# Reading a nanobody interface on a MoaD/ThiS family protein

Target, a MoaD/ThiS family protein from Aminivibrio: MQYTVRFFGVLAMNLGVTSGEAVVLELPENPVYGDVLDGIRERFAGHIPPSMWDEEAGCLHRGILAFGADGKFLARNRDLPLPGGGEVRFHLPLSGG

Starting binder, a nanobody (VHH): QVQLAESGGGLVQPGGSLRLSCSASGGFDGVLYAGWYRQAPGKQRELVASIIMFEEGETNYADSVKGRFTISRDNVEKRVYLEMNNLKPEDTAVYYCNAIEDGDEYWGQGTQVTVSS

Folding the sequences together gives this model.
């Protein structure tokens, strides 16, 4: 099935997309968050800096925050059901201090 | 570890107002996201409102509360609020504060809001 994700700010720039641009992934039927993460890794192979990915967790780095279009936070748990609003949005906060 | 505490719940008539407050041990200085969830008897916990604590501080609301509820933060008092106006019986639930600090998710114990004539 097709699923939309969006990346914002410097995270979008690092991935070579426009901030807020819809990125469409092809996922299995009845996907969970881990399927979205796998789709991102496949879609951006060669563009994801090693520091953006946590190999042990199979997720993006803990500094990258994920939210549904409904505003629901997605913890770094691959088994989470997908949020409402039909997409996941990713941010990398830069104000870290 | 962050400990969250909600206050401001109670019994109110339909059409009434309440303000919920969430405090964090050590304040909200490292918190990147705060949210209010609610759980009514027999229902799943649902997001009511959220605010990101970085960039422009974008807010989000459940459709059922848009125009009636307002989430806000107070950087001086180190609190997050939920202003609830024009309350309806369907708003009756336990309300939970939620926060994200350094990639970790924290929850408060909950505060009861009851809207009844």
């Amino acid at each position: 099935m097709q699923y939309t994700v969006r990346f914002f700010g410097v995270l979008a720039m690092n991935l070579g997309v426009t901030s807020g641009e819809a990125v469409v992934l092809e996922l299995p039927e009845n996907p969970v968050y881990g399927d979205v993460l796998d789709g991102i890794r496949e879609r951006f192979a060669g563009h994801i800096p090693p520091s953006m990915w946590d190999e042990e967790a199979g997720c993006l780095h803990r500094g990258i925050l994920a939210f549904g279009a409904d505003g629901k936070f997605l913890a770094r748990n691959r088994d989470l059901p997908l949020p409402g609003g039909g997409e996941v949005r990713f941010h990398l906060p830069l104000s870290g201090g | 570890q962050v400990q969250l505490a909600e206050s401001g719940g109670g019994l109110v008539q339909p059409g009434g107002s309440l303000r919920l407050s969430c405090s964090a041990s050590g304040g909200f200085d490292g918190v990147l996201y705060a949210g209010w969830y609610r759980q009514a008897p027999g229902k799943q916990r649902e997001l009511v409102a959220s605010i990101i604590m970085f960039e422009e501080g974008e807010t989000n609301y459940a459709d059922s509360v848009k125009g009636r509820f307002t989430i806000s933060r107070d950087n001086v008092e180190k609190r997050v609020y939920l202003e609830m106006n024009n309350l309806k019986p369907e708003d009756t639930a336990v309300y939970y504060c939620n926060a994200i600090e350094d990639g970790d998710e924290y929850w408060g114990q909950g505060t009861q809001v009851t809207v009844s004539s």

The site combines the target's strand residues Leu65, Phe67 and His91 with loop residues including Arg62, Gly71, Lys72, Phe73 and Pro93. It offers hydrophobic faces, accessible backbone and positive charge. Numbering runs sequentially along each chain, without an antibody scheme.

Every structure and outcome here is computed, and none is measured. Each step alters the binder and is compared with the current lead, initially the starting design. Swaps carry forward only when they make a new lead.

## Step 1

Q: Tyr33 in CDR1 rests on the target's Phe67 and Phe73 and hydrogen-bonds to its Gly71 backbone. What does Tyr33Trp do?

A: The swap is computed to be unfavorable, and no reliable pose emerges. Tryptophan is aromatic too, but it is bulkier and lacks the hydroxyl that probably makes the hydrogen bond.

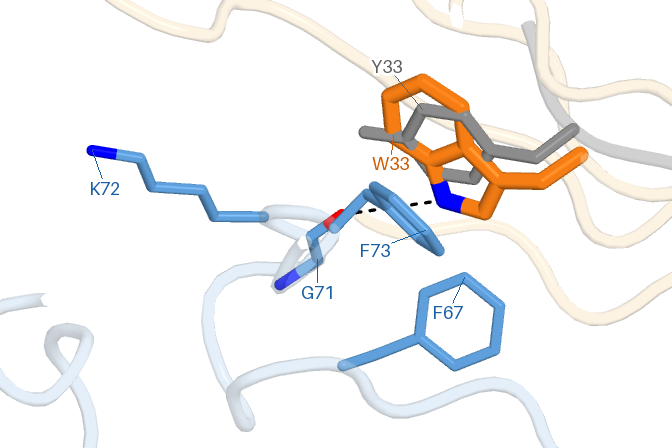
Tyr33Trp near Phe67, Gly71 and Phe73, with the old side chain gray, the new one orange and target residues blue. These views use one predicted model apiece and draw its polar contacts as dashes; the description keeps to bonds found in a majority of the models.

## Step 2

Q: Ile52 in CDR2 touches target Phe67, and Asp104 in CDR3 forms a salt bridge with target Arg62. How does Ile52Leu/Asp104Asn fare?

A: Predicted binding is about the same, so the lead stays. Leu52 still meets Phe67, while neutral Asn104 only grazes Arg62. Binder Leu32 also loses target Leu65, and binder Tyr33 loses Phe67. The salt bridge seems dispensable, although the swaps could offset each other.

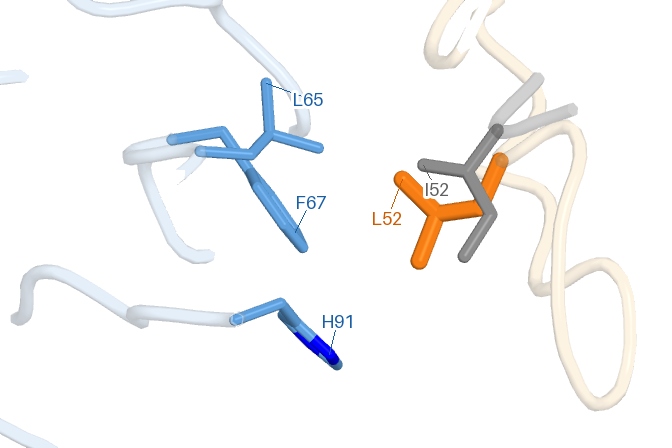
Ile52Leu beside target Leu65, Phe67 and His91.

## Step 3

Q: Asp104 pairs with target Arg62. What follows from Asp104Glu alone?

A: The variant performs about equally in silico and is not kept. Glu104 retains the salt bridge, suggesting that flexible arginine accommodates either length of acid.

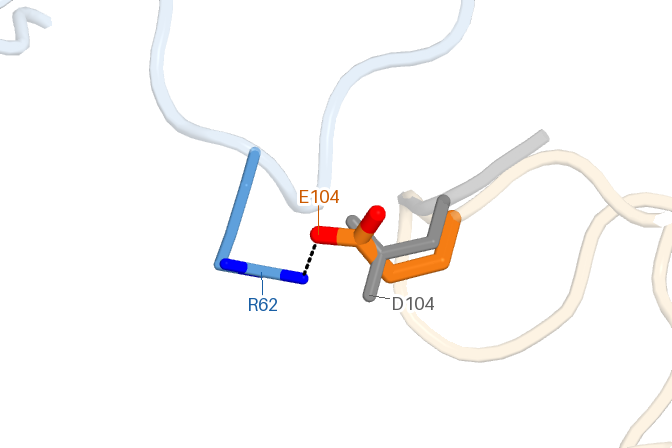
Asp104Glu with target Arg62.

## Step 4

Q: Phe54 in CDR2 covers target Leu65, His91 and Pro93, while Asp102 in CDR3 makes a backbone hydrogen bond with target Arg62. What about Phe54Val/Asp102Ala?

A: The pair is predicted to destabilize the complex, and its placement is uncertain. Valine offers less surface and alanine removes a charge near Arg62, so either could be responsible.

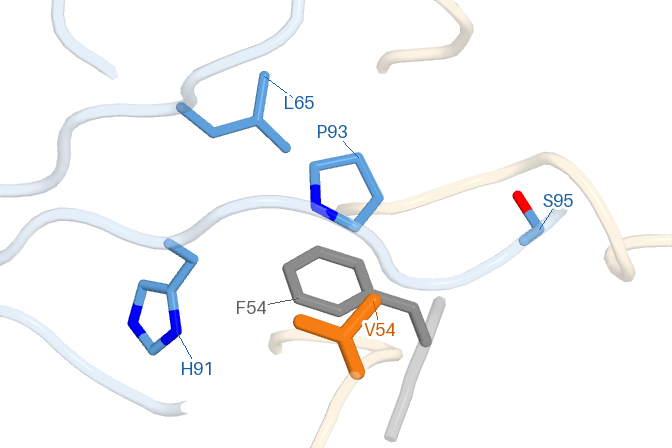
Phe54Val near target Leu65, His91 and Pro93.

## Step 5

Q: Tyr33 contacts target Phe67, Phe73 and Gly71. How does Tyr33Val compare?

A: It is predicted to bind worse, with no trustworthy pose. Valine is probably too short to reach both rings, and its side chain cannot hydrogen-bond.

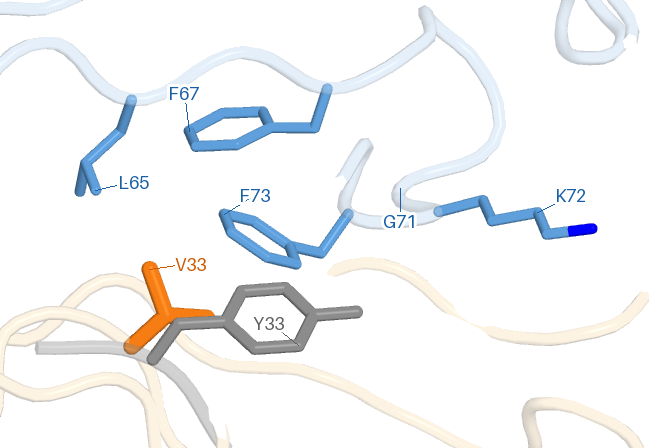
Tyr33Val near target Phe67, Gly71 and Phe73.

## Step 6

Q: What does Tyr33Ile do at that same contact with the target's two phenylalanines and Gly71?

A: It underperforms in silico and leaves the pose unresolved. One more carbon than valine apparently cannot replace a flat ring with a polar tip.

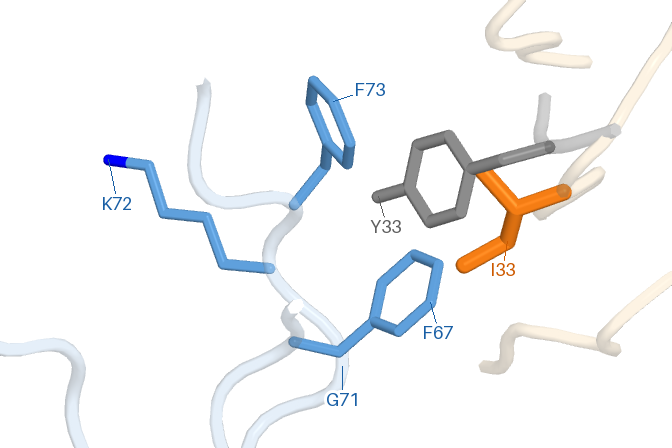
Tyr33Ile near target Phe67, Gly71 and Phe73.

## Step 7

Q: Leu32 in CDR1 lies against target Leu65 and Pro93. What is the effect of Leu32Gln?

A: Predicted binding is stronger, and this variant becomes the current lead. Gln32 keeps Leu65 but gives up Pro93, which does not explain the gain. Perhaps its methylenes supply enough packing while its amide suits a partly exposed position.

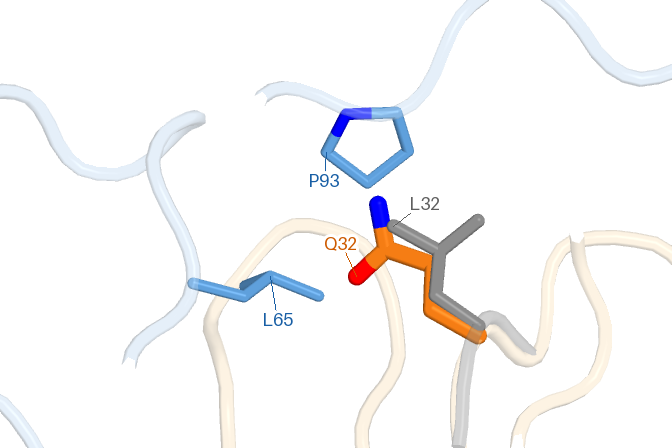
Leu32Gln beside target Leu65 and Pro93.

## Step 8

Q: Tyr33 still meets target Phe67 and Phe73 and bonds to the Gly71 backbone. How does Tyr33Arg fare?

A: The swap is computed to be unfavorable, without a dependable pose. Arginine has reach and hydrogen-bond donors, but it is flexible and charged. With four replacements faring worse, the site appears to want tyrosine's particular shape and hydroxyl.

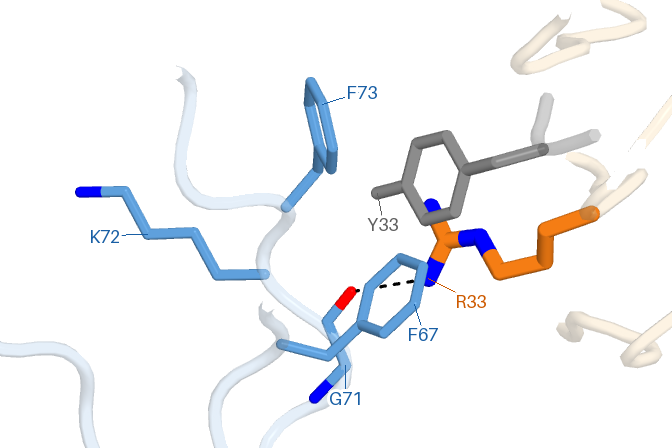
Tyr33Arg near target Phe67, Gly71 and Phe73.

## Step 9

Q: In the current lead, Phe54 sits on target His91 and Pro93. What does Phe54Leu do?

A: Predicted binding is weaker, and the pose is uncertain. Leucine stays hydrophobic but lacks the flat face that probably suits histidine and proline rings.

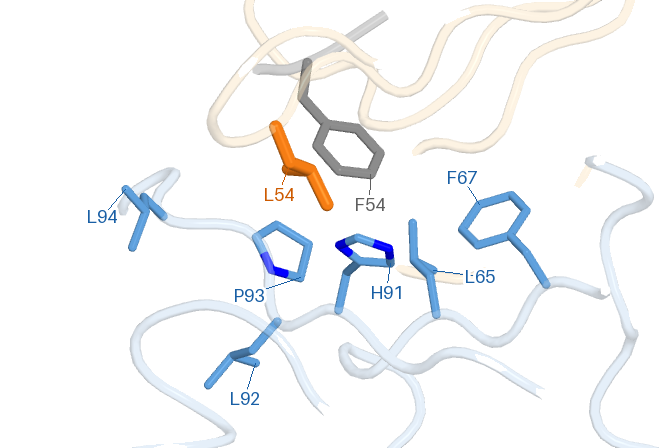
Phe54Leu near target Leu65, Phe67, His91 and Pro93.

## Step 10

Q: What happens when Phe54Lys replaces the ring lying on target His91 and Pro93?

A: The variant is predicted to bind worse and finds no convincing placement. Lysine likely loses the ring packing while bringing charge to a largely nonpolar patch.

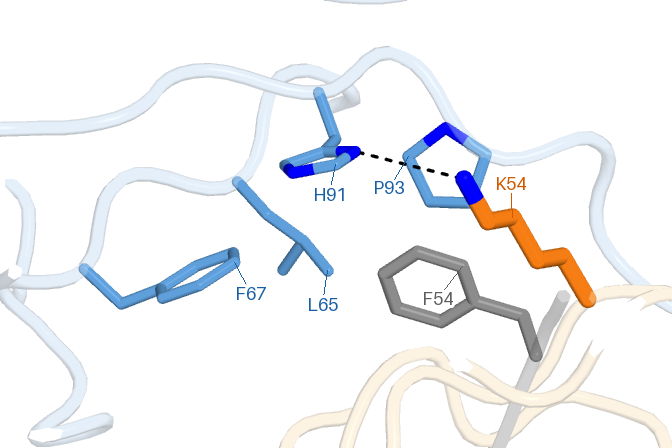
Phe54Lys near target Leu65, Phe67, His91 and Pro93.

## Step 11

Q: Phe54 touches target His91 and Pro93, and Glu105 in CDR3 touches target Phe73. How does Phe54Tyr/Glu105Tyr compare?

A: The pair is predicted to destabilize the complex greatly, leaving no reliable pose. The added hydroxyl at 54 may not fit, or the ring at 105 may crowd Phe73. Neither swap is tested alone.

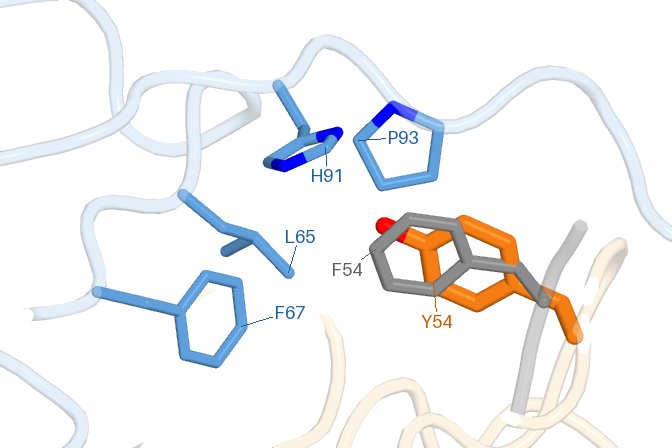
Phe54Tyr, overlaid on the earlier design's pose, near target Leu65, Phe67, His91 and Pro93.

## Step 12

Q: What does Phe54Met make of the contact with target His91 and Pro93?

A: It underperforms in silico, with its placement in doubt. Methionine is sizeable and hydrophobic, so this result, like leucine's, suggests that a rigid, flat shape matters here.

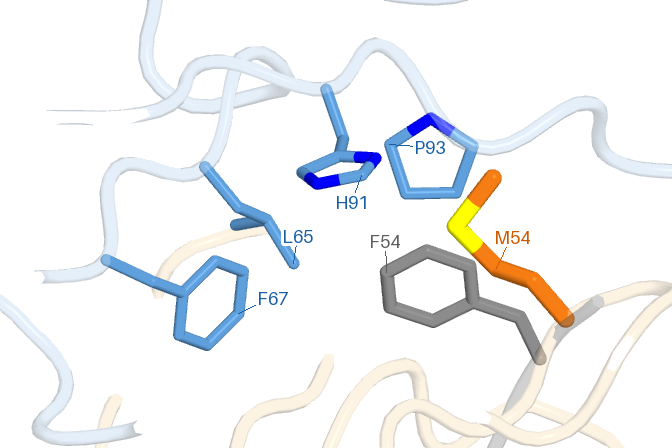
Phe54Met near target Leu65, Phe67, His91 and Pro93.

## Step 13

Q: Ser50 in CDR2 hydrogen-bonds to the backbone of target Gly71. What follows from Ser50Asn?

A: Predicted binding is far weaker, and no pose is well supported. Asparagine can hydrogen-bond, but its larger amide may not fit so close to the target's backbone.

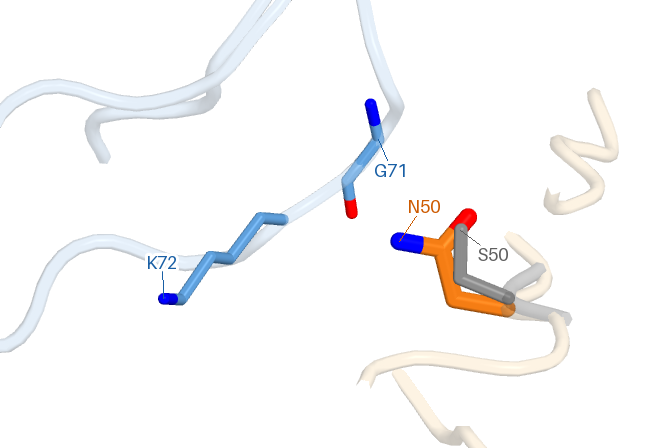
Ser50Asn, overlaid on the earlier design's pose, near target Gly71 and Lys72.

## Step 14

Q: How does Ser50Val fare where serine bonds to target Gly71?

A: It is computed to be strongly unfavorable, again with an unresolved pose. Valine removes the hydroxyl and adds a branch, probably leaving a backbone group without its partner.

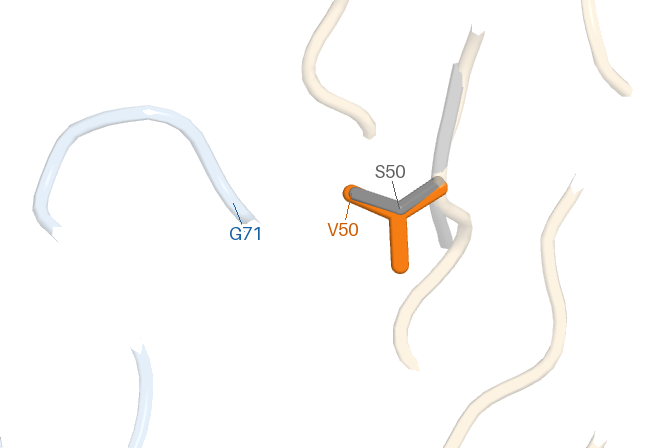
Ser50Val, overlaid on the earlier design's pose, near target Gly71.

## Step 15

Q: And Ser50Gly, at the same hydrogen bond to target Gly71?

A: The variant is predicted to bind much worse and has no dependable placement. Glycine cannot crowd anything, so bulk alone does not account for this series. All three replacements lose the small, well-placed hydroxyl, which is the likeliest common cause.

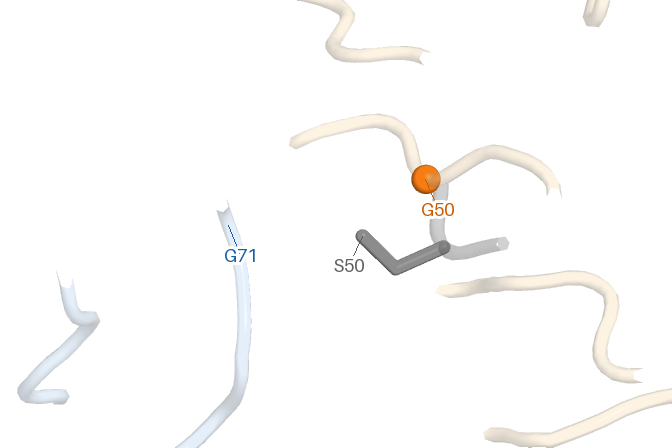
Ser50Gly near target Gly71.

## Step 16

Q: Ile100 in CDR3 leans on target Phe73. What does Ile100Val do?

A: It outperforms the current lead in silico and takes its place. Val100 still touches Phe73, so the contacts offer no clear explanation. The smaller branched side chain may simply settle against the ring more easily.

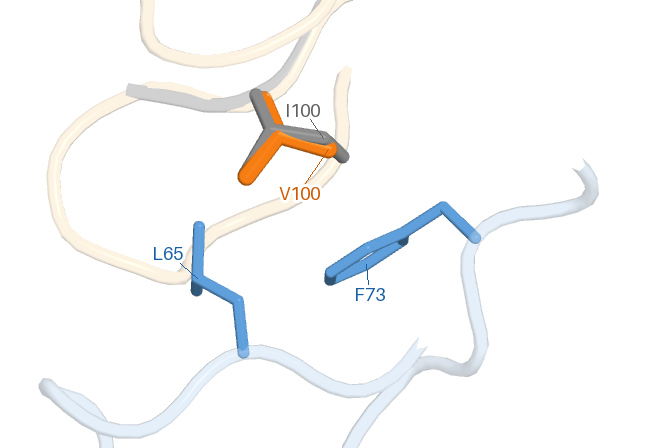
Ile100Val beside target Leu65 and Phe73.

## Step 17

Q: Glu58 in CDR2 has no persistent contact, and Gly103 in CDR3 only brushes target Arg62, Leu65 and Phe73. What about Glu58Ile/Gly103Gln?

A: The pair is predicted to stabilize the complex, and both swaps carry forward. Ile58 just grazes target His91. Gln103 hydrogen-bonds to the backbone of target Arg62 and Ile64 and lies against the target's Arg62 and Arg76. A long, neutral amide plausibly suits this backbone flanked by positive charges, but neither swap is isolated to take the credit.

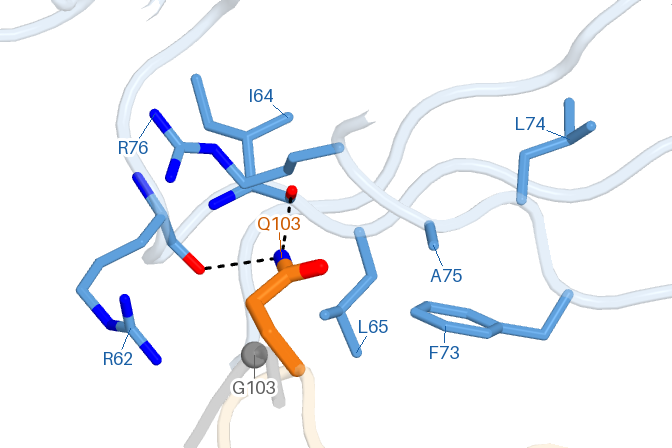
Gly103Gln among target Arg62, Ile64, Leu65, Phe73 and Arg76.

## Step 18

Q: Ile52 now touches target Phe67 and His91, and Asp102 has a salt bridge and a backbone hydrogen bond with target Arg62. How does Ile52Glu/Asp102Glu compare?

A: Predicted binding is weaker. Glu52 keeps Phe67 and gains a salt bridge to target Arg89 but loses His91, while Glu102 keeps only the backbone bond. Elsewhere, the binder's Phe54, Asn60 and Glu105 lose the target's Leu65, Ala69 backbone and Phe73, respectively. The new charge pair apparently cannot repay these losses, whichever swap causes them.

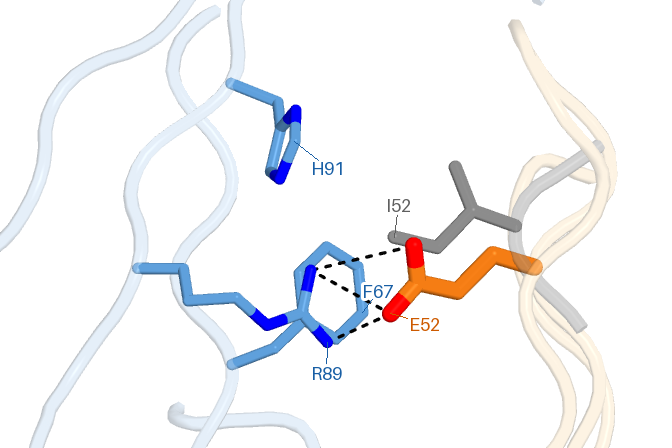
Ile52Glu beside target Phe67, Arg89 and His91.

## Step 19

Q: In the current lead, neither Ala34 in CDR1 nor Asp104 has a lasting target contact. What does Ala34Val/Asp104Glu do?

A: The pair is computed to be favorable and becomes the current lead. Neither new residue holds a steady contact, so the interface does not explain the gain. Asp104Glu makes little difference in step 3, hinting that Val34 helps inside the binder, but the surrounding sequence has since changed.

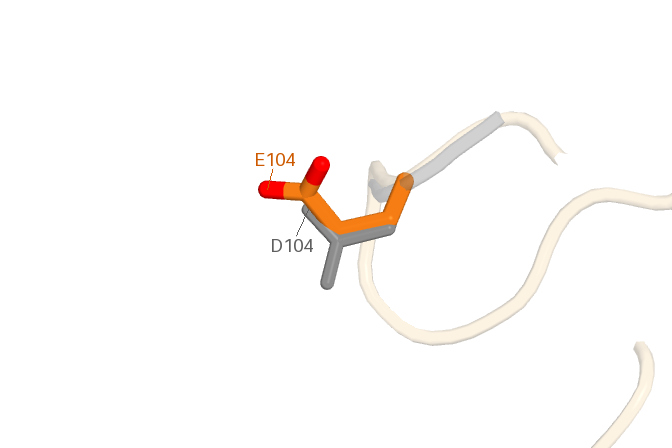
Asp104Glu, with no target residue close enough to be drawn.

## The resulting design

The best design overall carries Leu32Gln/Ala34Val/Glu58Ile/Ile100Val/Gly103Gln/Asp104Glu. It is predicted to bind far better than the start, with moderate confidence in the modelled interface.

Final binder: QVQLAESGGGLVQPGGSLRLSCSASGGFDGVQYVGWYRQAPGKQRELVASIIMFEEGITNYADSVKGRFTISRDNVEKRVYLEMNNLKPEDTAVYYCNAVEDQEEYWGQGTQVTVSS

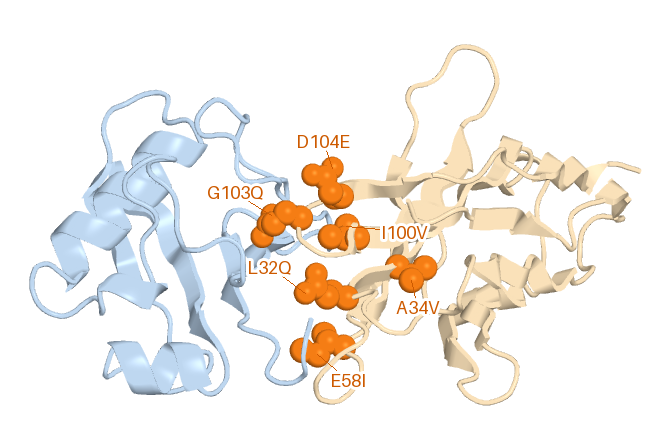
The final complex, with the target pale blue, the binder pale orange and side chains that differ from the start as orange spheres.

## What this target wants

The predictions favor keeping three binder residues. Tyr33 spans target Phe67 and Phe73 and bonds to the Gly71 backbone, Ser50 offers that backbone a small hydroxyl, and Phe54 lays a flat ring on target Leu65, His91 and Pro93.

Around them, the models favor glutamine at 32 against target Leu65, a branched hydrophobe at 52 against Phe67 and His91, and valine at 100 against Phe73. The binder's framework residues Leu47 and Asn60, both untested, support the target loop from Ala69 to Lys72. In CDR3, Asp102 and Gln103 provide an acid and an amide for the target's Arg62 region, and Glu105 rests on Phe73. A salt bridge from position 104 appears optional.

The predictions argue against replacing Tyr33 or Ser50, putting a nonaromatic side chain at 54, or trading established packing for a new charge pair.